The starting design was a 64-residue minibinder modeled against the chaperone protein PapD from Achromobacter pulmonis. Nothing was measured at the bench: every structure and outcome here came from computational prediction.

Target sequence: MVRSGESPRGPRPRTKLFLRPAELAARGEAVPEQTLQARTDGHTLTLKNASPYYVTVLWLGTDRKQRLPGFDTPVMLAPRSEQTLKAVLPASAGQLMLGNVDDYGGLRMNRYRCEAGLCVFQERTGD

Starting design: MVLIDKENKQAAIELEDPTEKELEKVAIKVIKELGFKVYKKAVEKYVKLAVKNPGVGIIMPLSN

Backbone model:
Amino acid sequence: MVRSGESPRGPRPRTKLFLRPAELAARGEAVPEQTLQARTDGHTLTLKNASPYYVTVLWLGTDRKQRLPGFDTPVMLAPRSEQTLKAVLPASAGQLMLGNVDDYGGLRMNRYRCEAGLCVFQERTGD
Amino acid sequence: MVLIDKENKQAAIELEDPTEKELEKVAIKVIKELGFKVYKKAVEKYVKLAVKNPGVGIIMPLSN
């Protein structure tokens, strides 16, 4: 049975655990963030998750210093889905920094190259 | 809250401020329902990570 939007508890985030078949990881080092795409219309940001995995996004910014306006809480992207956020990516932005949760609960930071409102994976950053 | 994607044999568990034991019980039930073997040490590891990191989606791989 699925319950949604039911808890009136204050601002505390919920505890989340995703269960994923190891076979979907193919080589044991799934990197679903490499298939993520972001699009912007100048008002909202749409993230497309083309992978078969849930992806939790902890950070969205043009850099590592400041979150995008409108990105206040982590976002969970369902497998093979799109989700439109109220986060604002400036039309002039040449890059998007996206942080996701890796298989060990750590933060993995990634740089996406942006052109004409479309951002595609460029590299994982080690900063 | 448990969301099950039977087509891809995966699930998302979302609970309000659970103890490790509470989350473990739910996880074991869901792992079995998805048809996977329960590896107790692995469940304990990922449950601890999830409880320590609320709001962060912890991903546990399943296998037979």
């Amino acid at each position: 049975m699925v319950r949604s939007g039911e808890s009136p508890r204050g601002p505390r985030p919920r505890t989340k655990l995703f269960l994923r078949p190891a076979e979907l990881a193919a080589r044991g080092e799934a990197v679903p963030e490499q298939t993520l795409q972001a699009r912007t219309d100048g008002h909202t940001l749409t993230l497309k998750n083309a992978s078969p995995y849930y992806v939790t996004v902890l950070w969205l910014g043009t850099d590592r210093k400041q979150r995008l306006p409108g990105f206040d809480t982590p976002v969970m992207l369902a497998p093979r889905s799109e989700q439109t956020l109220k986060a604002v990516l400036p039309a002039s932005a040449g890059q998007l920094m996206l942080g996701n949760v890796d298989d060990y609960g750590g933060l993995r930071m990634n740089r996406y190259r942006c052109e004409a409102g479309l951002c595609v994976f460029q590299e994982r950053t080690g900063d | 809250m448990v969301l099950i994607d039977k087509e891809n044999k995966q699930a998302a568990i979302e609970l309000e401020d659970p103890t490790e034991k509470e989350l473990e019980k739910v996880a074991i039930k869901v792992i079995k329902e998805l048809g996977f073997k329960v590896y107790k040490k692995a469940v304990e590891k990922y449950v601890k990570l999830a409880v320590k990191n609320p709001g962060v989606g912890i991903i546990m791989p399943l296998s037979n």

The binder held a target strand between two strands of its own. On one side, binder A11, I13 and L15 made backbone hydrogen bonds with target L19, L17 and T15. On the other, binder I58, M60 and L62 paired with the target from K16 to A22. Helical side chains covered target L17 and L19, and binder D17 formed a salt bridge with target R12.

Each trial was compared with the working design, the best so far, and its mutations were carried forward only if the prediction improved.

## Trial 1

We first looked at Q10A/E16D/I59D. Binder Q10 had hydrogen-bonded to the backbone of target P52 and packed on Y54, loop residue E16 had grazed target R14, and I59 had rested on target F18 and R20. The predicted call was essentially no change in binding.

A10 now lay against target R20, and D59 formed a salt bridge with that arginine while still touching F18. The new charge pair may have offset the lost glutamine contacts. The starting design stayed.

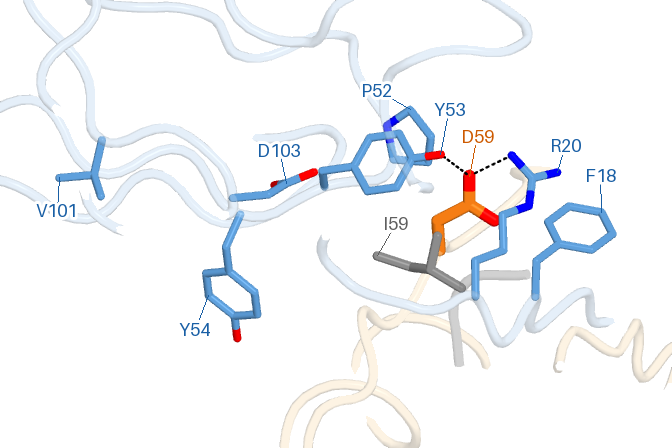
I59D near target F18 and R20, with the old side chain in gray, the new one in orange and target residues in blue. Only one of the repeated predictions is pictured each time, with dashes for its possible hydrogen bonds; the text goes by what most predictions agree on, which may be fewer bonds.

## Trial 2

Next came E16D/V51M/I59Y. Binder E16 and V51, in the second helix, had only brushed target R14 and T15 respectively, while I59 had packed on target F18 and R20. With these introduced, we saw tighter predicted binding, and all three entered the working design.

D16 and M51 remained peripheral. Y59 added packing on target Y54, V55 and V101 and hydrogen bonds to the target backbone from Y54 to T56. Binder Y46 and G57 gained hydrogen bonds to target D103 and T56 respectively. The tyrosine's reach was a plausible cause, though it was not isolated.

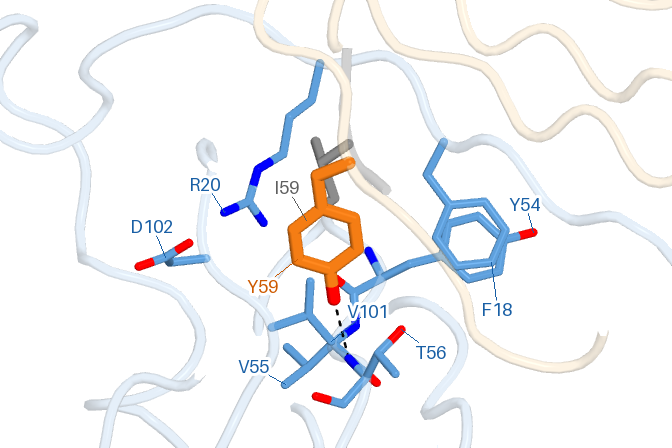
I59Y with target F18, R20, Y54, V55, T56 and V101.

## Trial 3

The binder was changed by D5N/M51F, at residues that had lightly touched target P52 and T15 respectively. What followed was a large impairment of predicted binding.

N5 made no lasting contact. F51 packed on target T15, but binder N8, Q10 and I13 all lost packing. The rigid ring may have nudged the binder out of position.

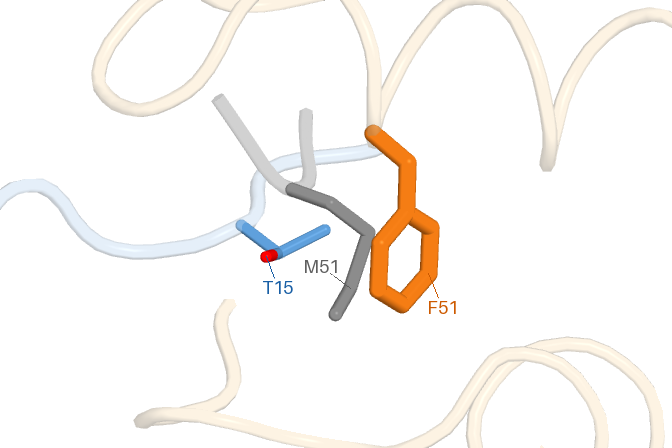
M51F beside target T15.

## Trial 4

In I13A/E14H/I31T, binder I13 had packed on target L17 and L19, E14 had lain against target K16, and I31 had skimmed target L19. The computed effect was strongly unfavorable.

A13 kept its backbone hydrogen bond but covered neither leucine. H14 packed on target R14 and K16, and T31 stayed marginal. Removing both a hydrophobic cover and an acid beside two basic residues was probably costly.

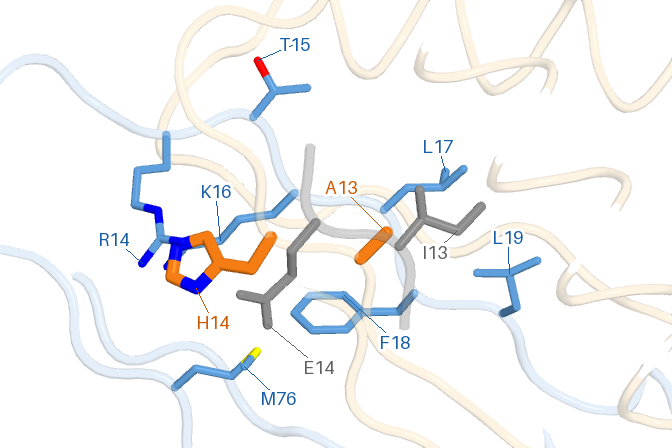
I13A and E14H along the target from R14 to L19.

## Trial 5

The model here carried N8Y/V30Q/Y59W. Binder N8 had touched target P52 and Y53, V30 had packed on target L19, and Y59 had bridged target F18 and the Y54–T56 backbone. Predicted binding was severely impaired.

Y8 hydrogen-bonded to target R80, but polar Q30 largely withdrew from target L19. W59 touched target F18, R20 and D103 without the tyrosine's hydrogen bonds. Polarity beside the leucine or excess bulk at 59 could have been responsible.

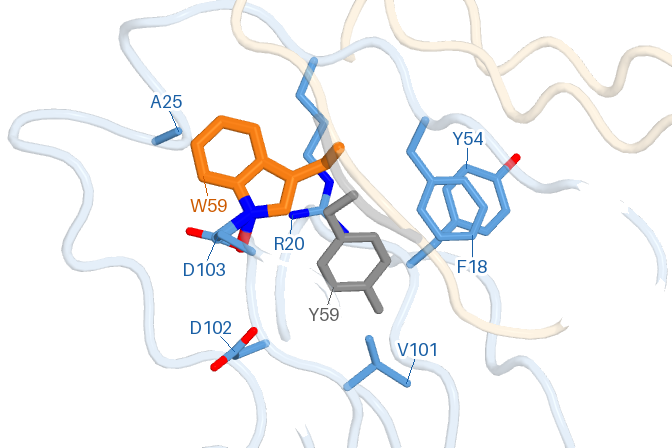
Y59W with target F18, R20, V101 and D103.

## Trial 6

We then looked at I13V/L62Y. Both binder residues had paired with the target backbone and packed on its L19. The prediction was far worse, and the binder could not be placed reliably.

No new contacts could therefore be read. Shortening one side chain while enlarging the other may have spoiled the fit around that leucine.

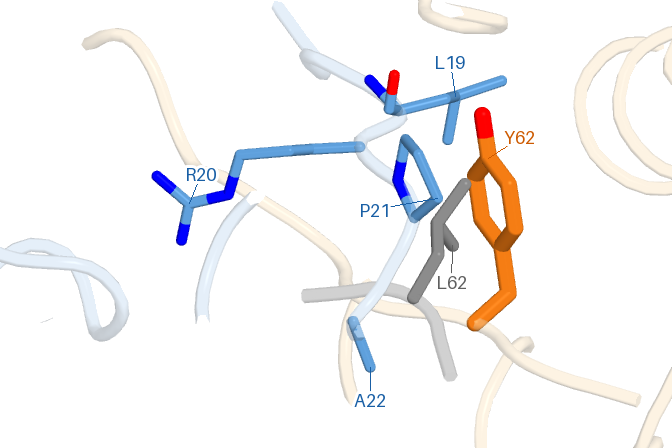
L62Y near target L19, R20, P21 and A22.

## Trial 7

In G57N/P61V, binder G57 had made a backbone hydrogen bond to target T56, and P61 had packed on target A22 and D103. On introducing the pair, we saw much looser predicted binding.

N57 hydrogen-bonded to target K16 and touched F18, but the T56 bond vanished. V61 traded target D103 for A25, and binder Y46 also released D103. Glycine and proline have distinctive backbone preferences, so either replacement could have shifted the strand.

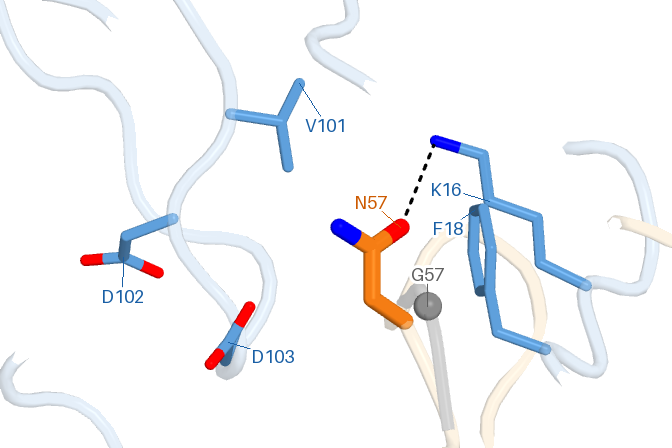
G57N near target K16, F18 and V101, with the old binder laid onto the new pose.

## Trial 8

The binder received Q10V/E14D/A27V. Its Q10 had touched target R20 and Y53 and hydrogen-bonded to P52, its E14 had packed on target K16, and its helical A27 had hardly reached target L17 and L19. Enhanced predicted binding followed, and all three joined the working design.

V10 packed on target Y53 and Y54, and D14 formed salt bridges with target R14 and K16. V27 remained marginal. Valine suits a strand, and the shorter acid apparently placed its charge better, but their shares could not be separated.

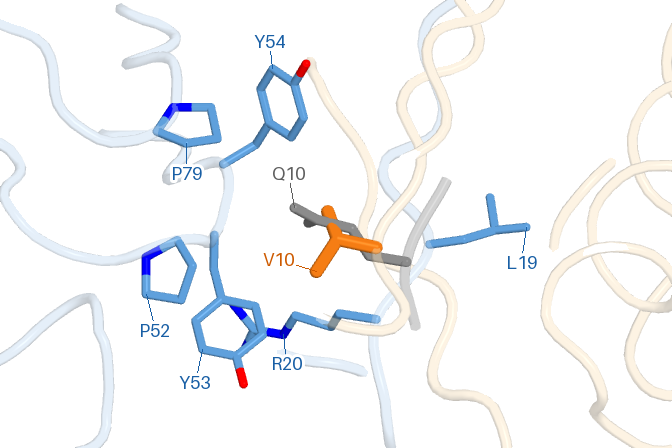
Q10V with target R20, P52, Y53 and Y54.

## Trial 9

D17N/P54Y/V56E altered the binder's loops. D17 had by now only grazed target R12, P54 had packed on target P13, and V56 had brushed target K16, T56, L58 and P74. The computed effect was highly unfavorable, with no dependable pose.

Losing the proline or putting charge near a partly hydrophobic patch might have mattered, but no contacts could confirm either idea.

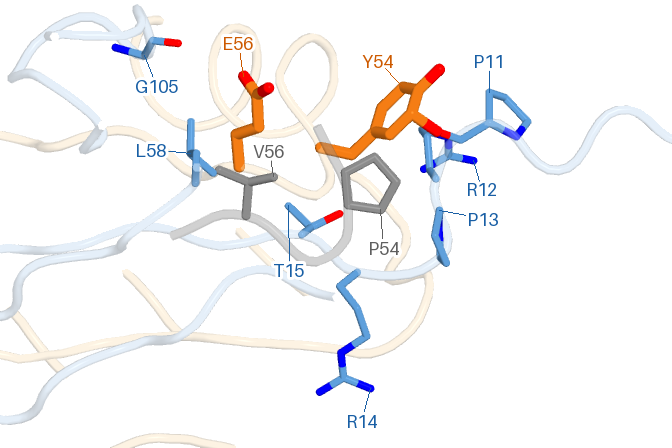
P54Y and V56E near target R12, P13, R14 and L58.

## Trial 10

Modeled next was A42E/V56E/S63K. Binder A42 and S63 had lacked persistent target contacts, while V56 had sat lightly near target L58 and P74. Predicted binding appeared greatly weakened.

E42 stayed clear, K63 grazed target A22, and E56 brushed only target K16. Binder D14 lost its salt bridge to that lysine. Both designs with E56 fared badly, suggesting that an acid suited this position poorly.

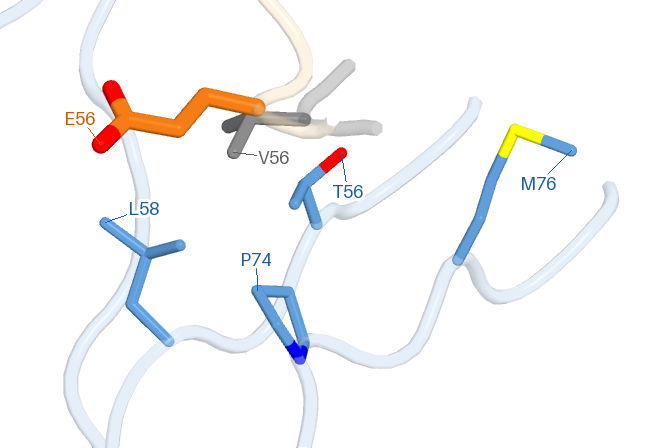
V56E near target T56, L58, P74 and M76.

## Trial 11

We looked at D17I/G57A, replacing the binder's acid near target R12 and the glycine bonded to target T56. The call was far weaker predicted binding, and the model settled on no trustworthy arrangement.

Even a methyl group may have been unwelcome at 57, although losing the acid was another possible cause.

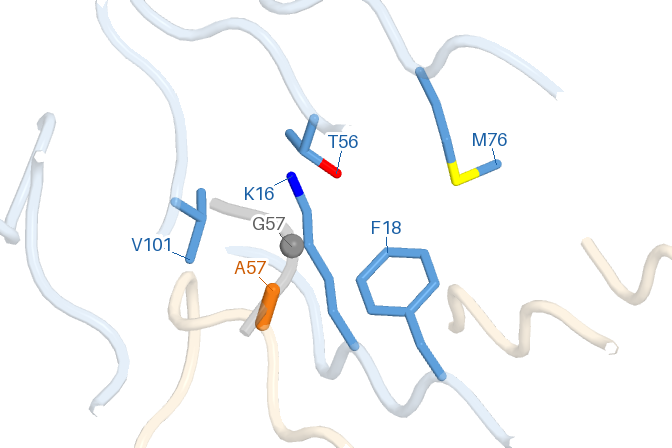
G57A near target K16, F18, T56 and V101.

## Trial 12

In V10F/A50I, binder V10 had packed on target Y53 and Y54, and helical A50 had lightly touched target T15, K16 and L17. Once these were introduced, predicted binding became much looser.

F10 reached target F18, Y54 and M76, and I50 packed on target T15 and L17. However, binder D14 lost its backbone hydrogen bond to target R14, and binder N8 and A12 lost packing. The added bulk seemed to have displaced the strand.

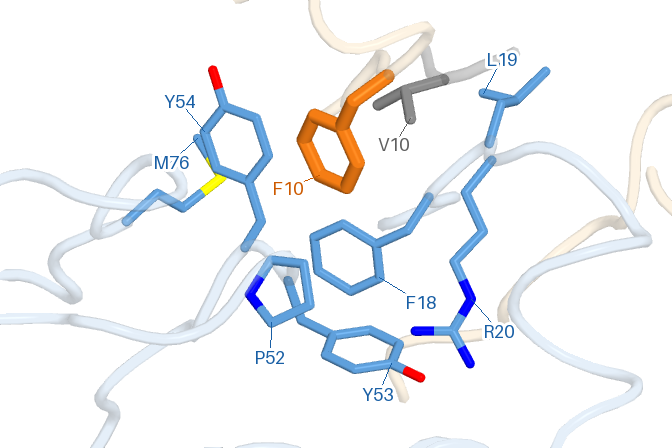
V10F with target F18, Y53, Y54 and M76.

## Trial 13

The binder was changed by D14E/Y59F. Its D14 had paired with target R14 and K16, while Y59, lying on target F18, had by now hydrogen-bonded to target E33 and T56. The result was a large predicted impairment.

E14 made neither salt bridge, and F59 packed broadly without hydrogen bonds. Either loss could have contributed, and the first agreed with aspartate fitting better at 14.

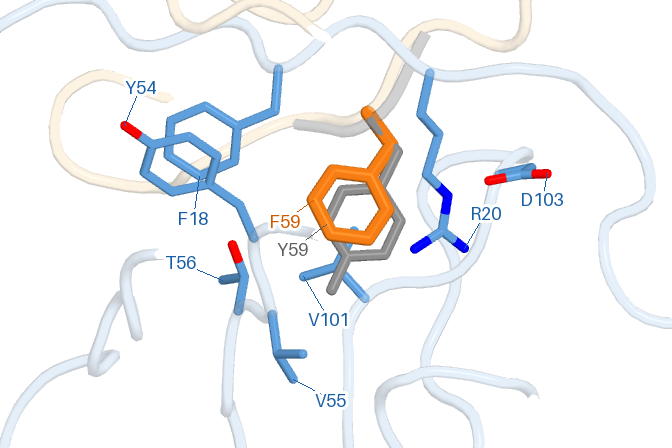
Y59F with target F18, R20, Y54, T56 and V101.

## Trial 14

In D5T/L23F/L62M, binder D5 and L23 had just reached target R80 and T15 respectively, and L62 had packed on target L19 and R20. The computed effect was very unfavorable, and the binder's position was uncertain.

This second setback involving L62 hinted that leucine fitted particularly well, though the larger F23 might instead have disturbed the binder's helix.

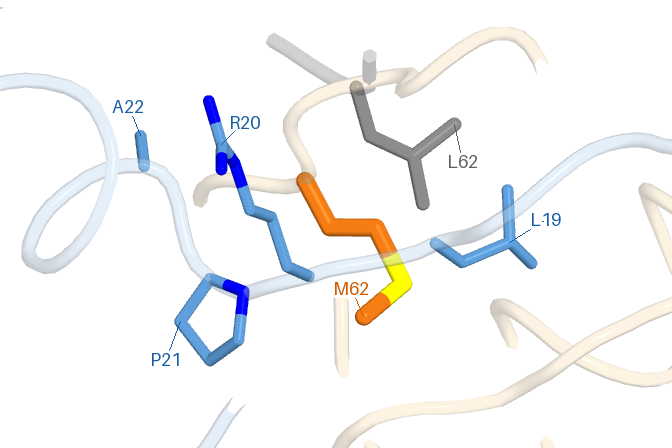
L62M near target L19, R20, P21 and A22.

## Trial 15

This model carried V10F/D17P/G57R. Binder V10 had rested on target Y53 and Y54, D17 had skimmed target R12, and G57 had bonded to target T56. Predicted binding was impaired.

F10 again reached target F18 and M76, P17 grazed target P13 and T15, and R57 packed on target F18 and V101 without the T56 bond. Binder N8 and A12 lost packing as in trial 12, pointing to the shared phenylalanine.

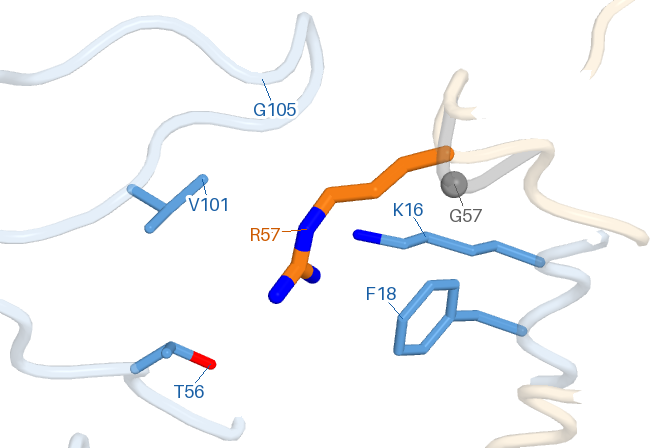
G57R near target F18, T56 and V101, with the old binder laid onto the new pose.

## Trial 16

We looked at N8H/V10K/Y59F. Binder N8 had packed on target P52, V10 on target Y53 and Y54, and Y59 around target F18 and V101. The predicted call was much weaker binding, without a credible pose.

Lysine may have been unsuitable near target R20, and F59 again accompanied a decline, but the cause remained unresolved.

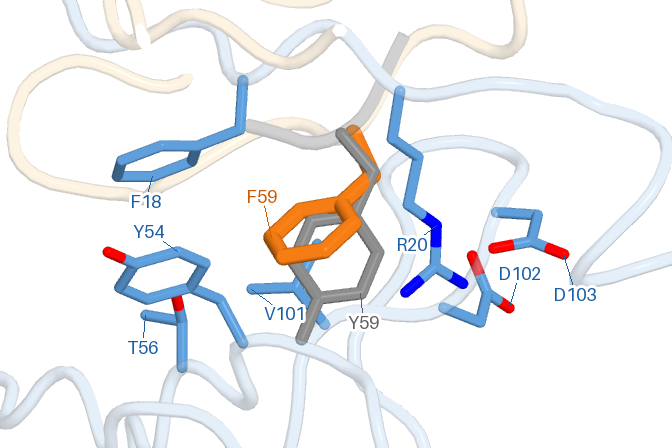
Y59F near target F18, R20, T56, V101 and D102.

## Trial 17

In L15F/T19N/L34Y, binder L15 had paired with the backbone of target T15, T19 had made no regular contact, and L34 had brushed target L19. Introducing them gave far looser predicted binding.

F15 kept the pairing, N19 and Y34 stayed off the target, and binder Y59 lost contact with target D102. These small shifts did not explain the drop.

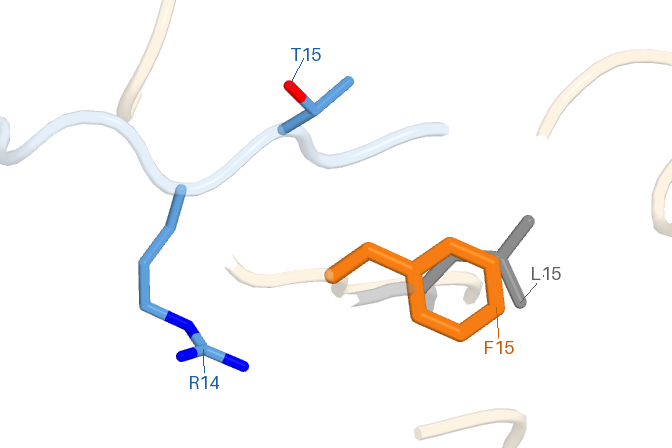
L15F beside target R14 and T15.

## Trial 18

The binder was changed by V27I/Y59L. Its V27 had barely reached target L17 and L19, while Y59 had packed widely around target F18 and hydrogen-bonded to target E33 and T56. Predicted binding was enhanced, and both mutations passed into the working design.

I27 now packed on target L17. L59 touched target F18, V101 and D102 without hydrogen bonds, so the tyrosine's polar contacts were dispensable in this setting. Snug aliphatic packing was a likely reason, at either position or both.

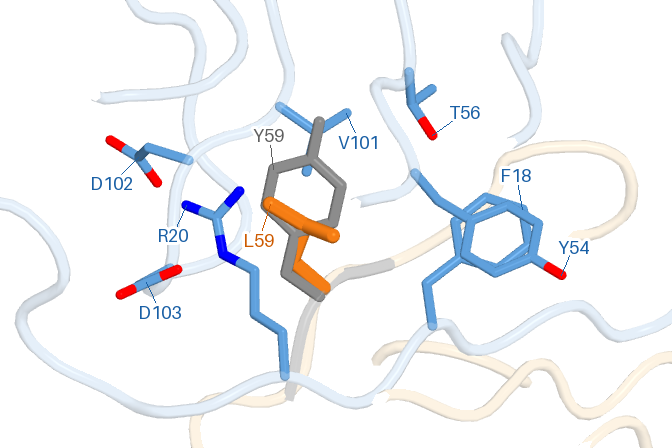
Y59L with target F18, R20, V101 and D102.

## Trial 19

In L15A/D17E/I27L, binder L15 had paired with target T15, D17 had regained its salt bridge to target R12, and I27 had packed on target L17. The computed effect was strongly unfavorable.

A15 kept its backbone bond, E17 exchanged the salt bridge for contacts with target P13, and L27 touched target L17 and L19. Binder I13 lost target L19, and binder Y46 lost target D103. The missing charge pair or weaker internal support from A15 could have been responsible.

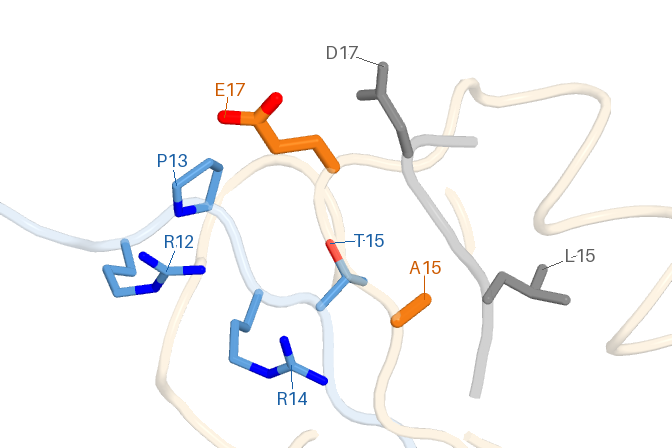
L15A and D17E near target R12, P13, R14 and T15.

## What the predictions favored

The best design came from trial 18 and differed from the start by Q10V/E14D/E16D/A27I/V51M/I59L. Its predicted binding was far better than the start's, and its interface was modeled with confidence.

Final design: MVLIDKENKVAAIDLDDPTEKELEKVIIKVIKELGFKVYKKAVEKYVKLAMKNPGVGILMPLSN

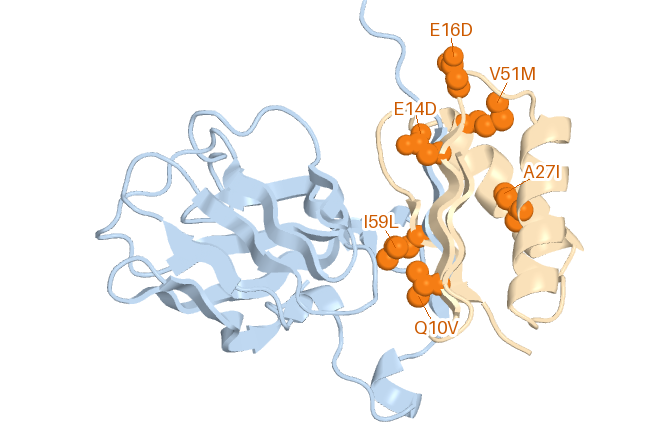
The whole final complex, with the target in pale blue, the binder in pale orange and side chains that differ from the start as orange spheres.

The predictions favored a binder that paired with both edges of the target's T15–R20 strand, through binder positions 11–15 and 58–62. Target L17 and L19 were best covered by aliphatic side chains, including binder I13, I27, V30, I58, M60 and L62. Compact valine at binder position 10 suited target Y53 and Y54. At binder position 59, beside target F18 and V101, leucine and tyrosine each appeared in improved designs, whereas phenylalanine and tryptophan appeared only in poorer ones.

The target's basic end favored short acids, with binder D14 pairing with target R14, and binder D16 and D17 with target R12. Binder G57 and Y46 supplied hydrogen bonds to target T56 and D103 respectively.

The predictions argued against replacing binder G57, D17 or L62, shrinking I13, changing L15, putting glutamate at 56, or adding bulk at 10, 50 or 51. Since mutations always came in groups, these preferences remained inferences. Extra contacts were a poor guide when they came at the expense of the strand pairing or the packing around it.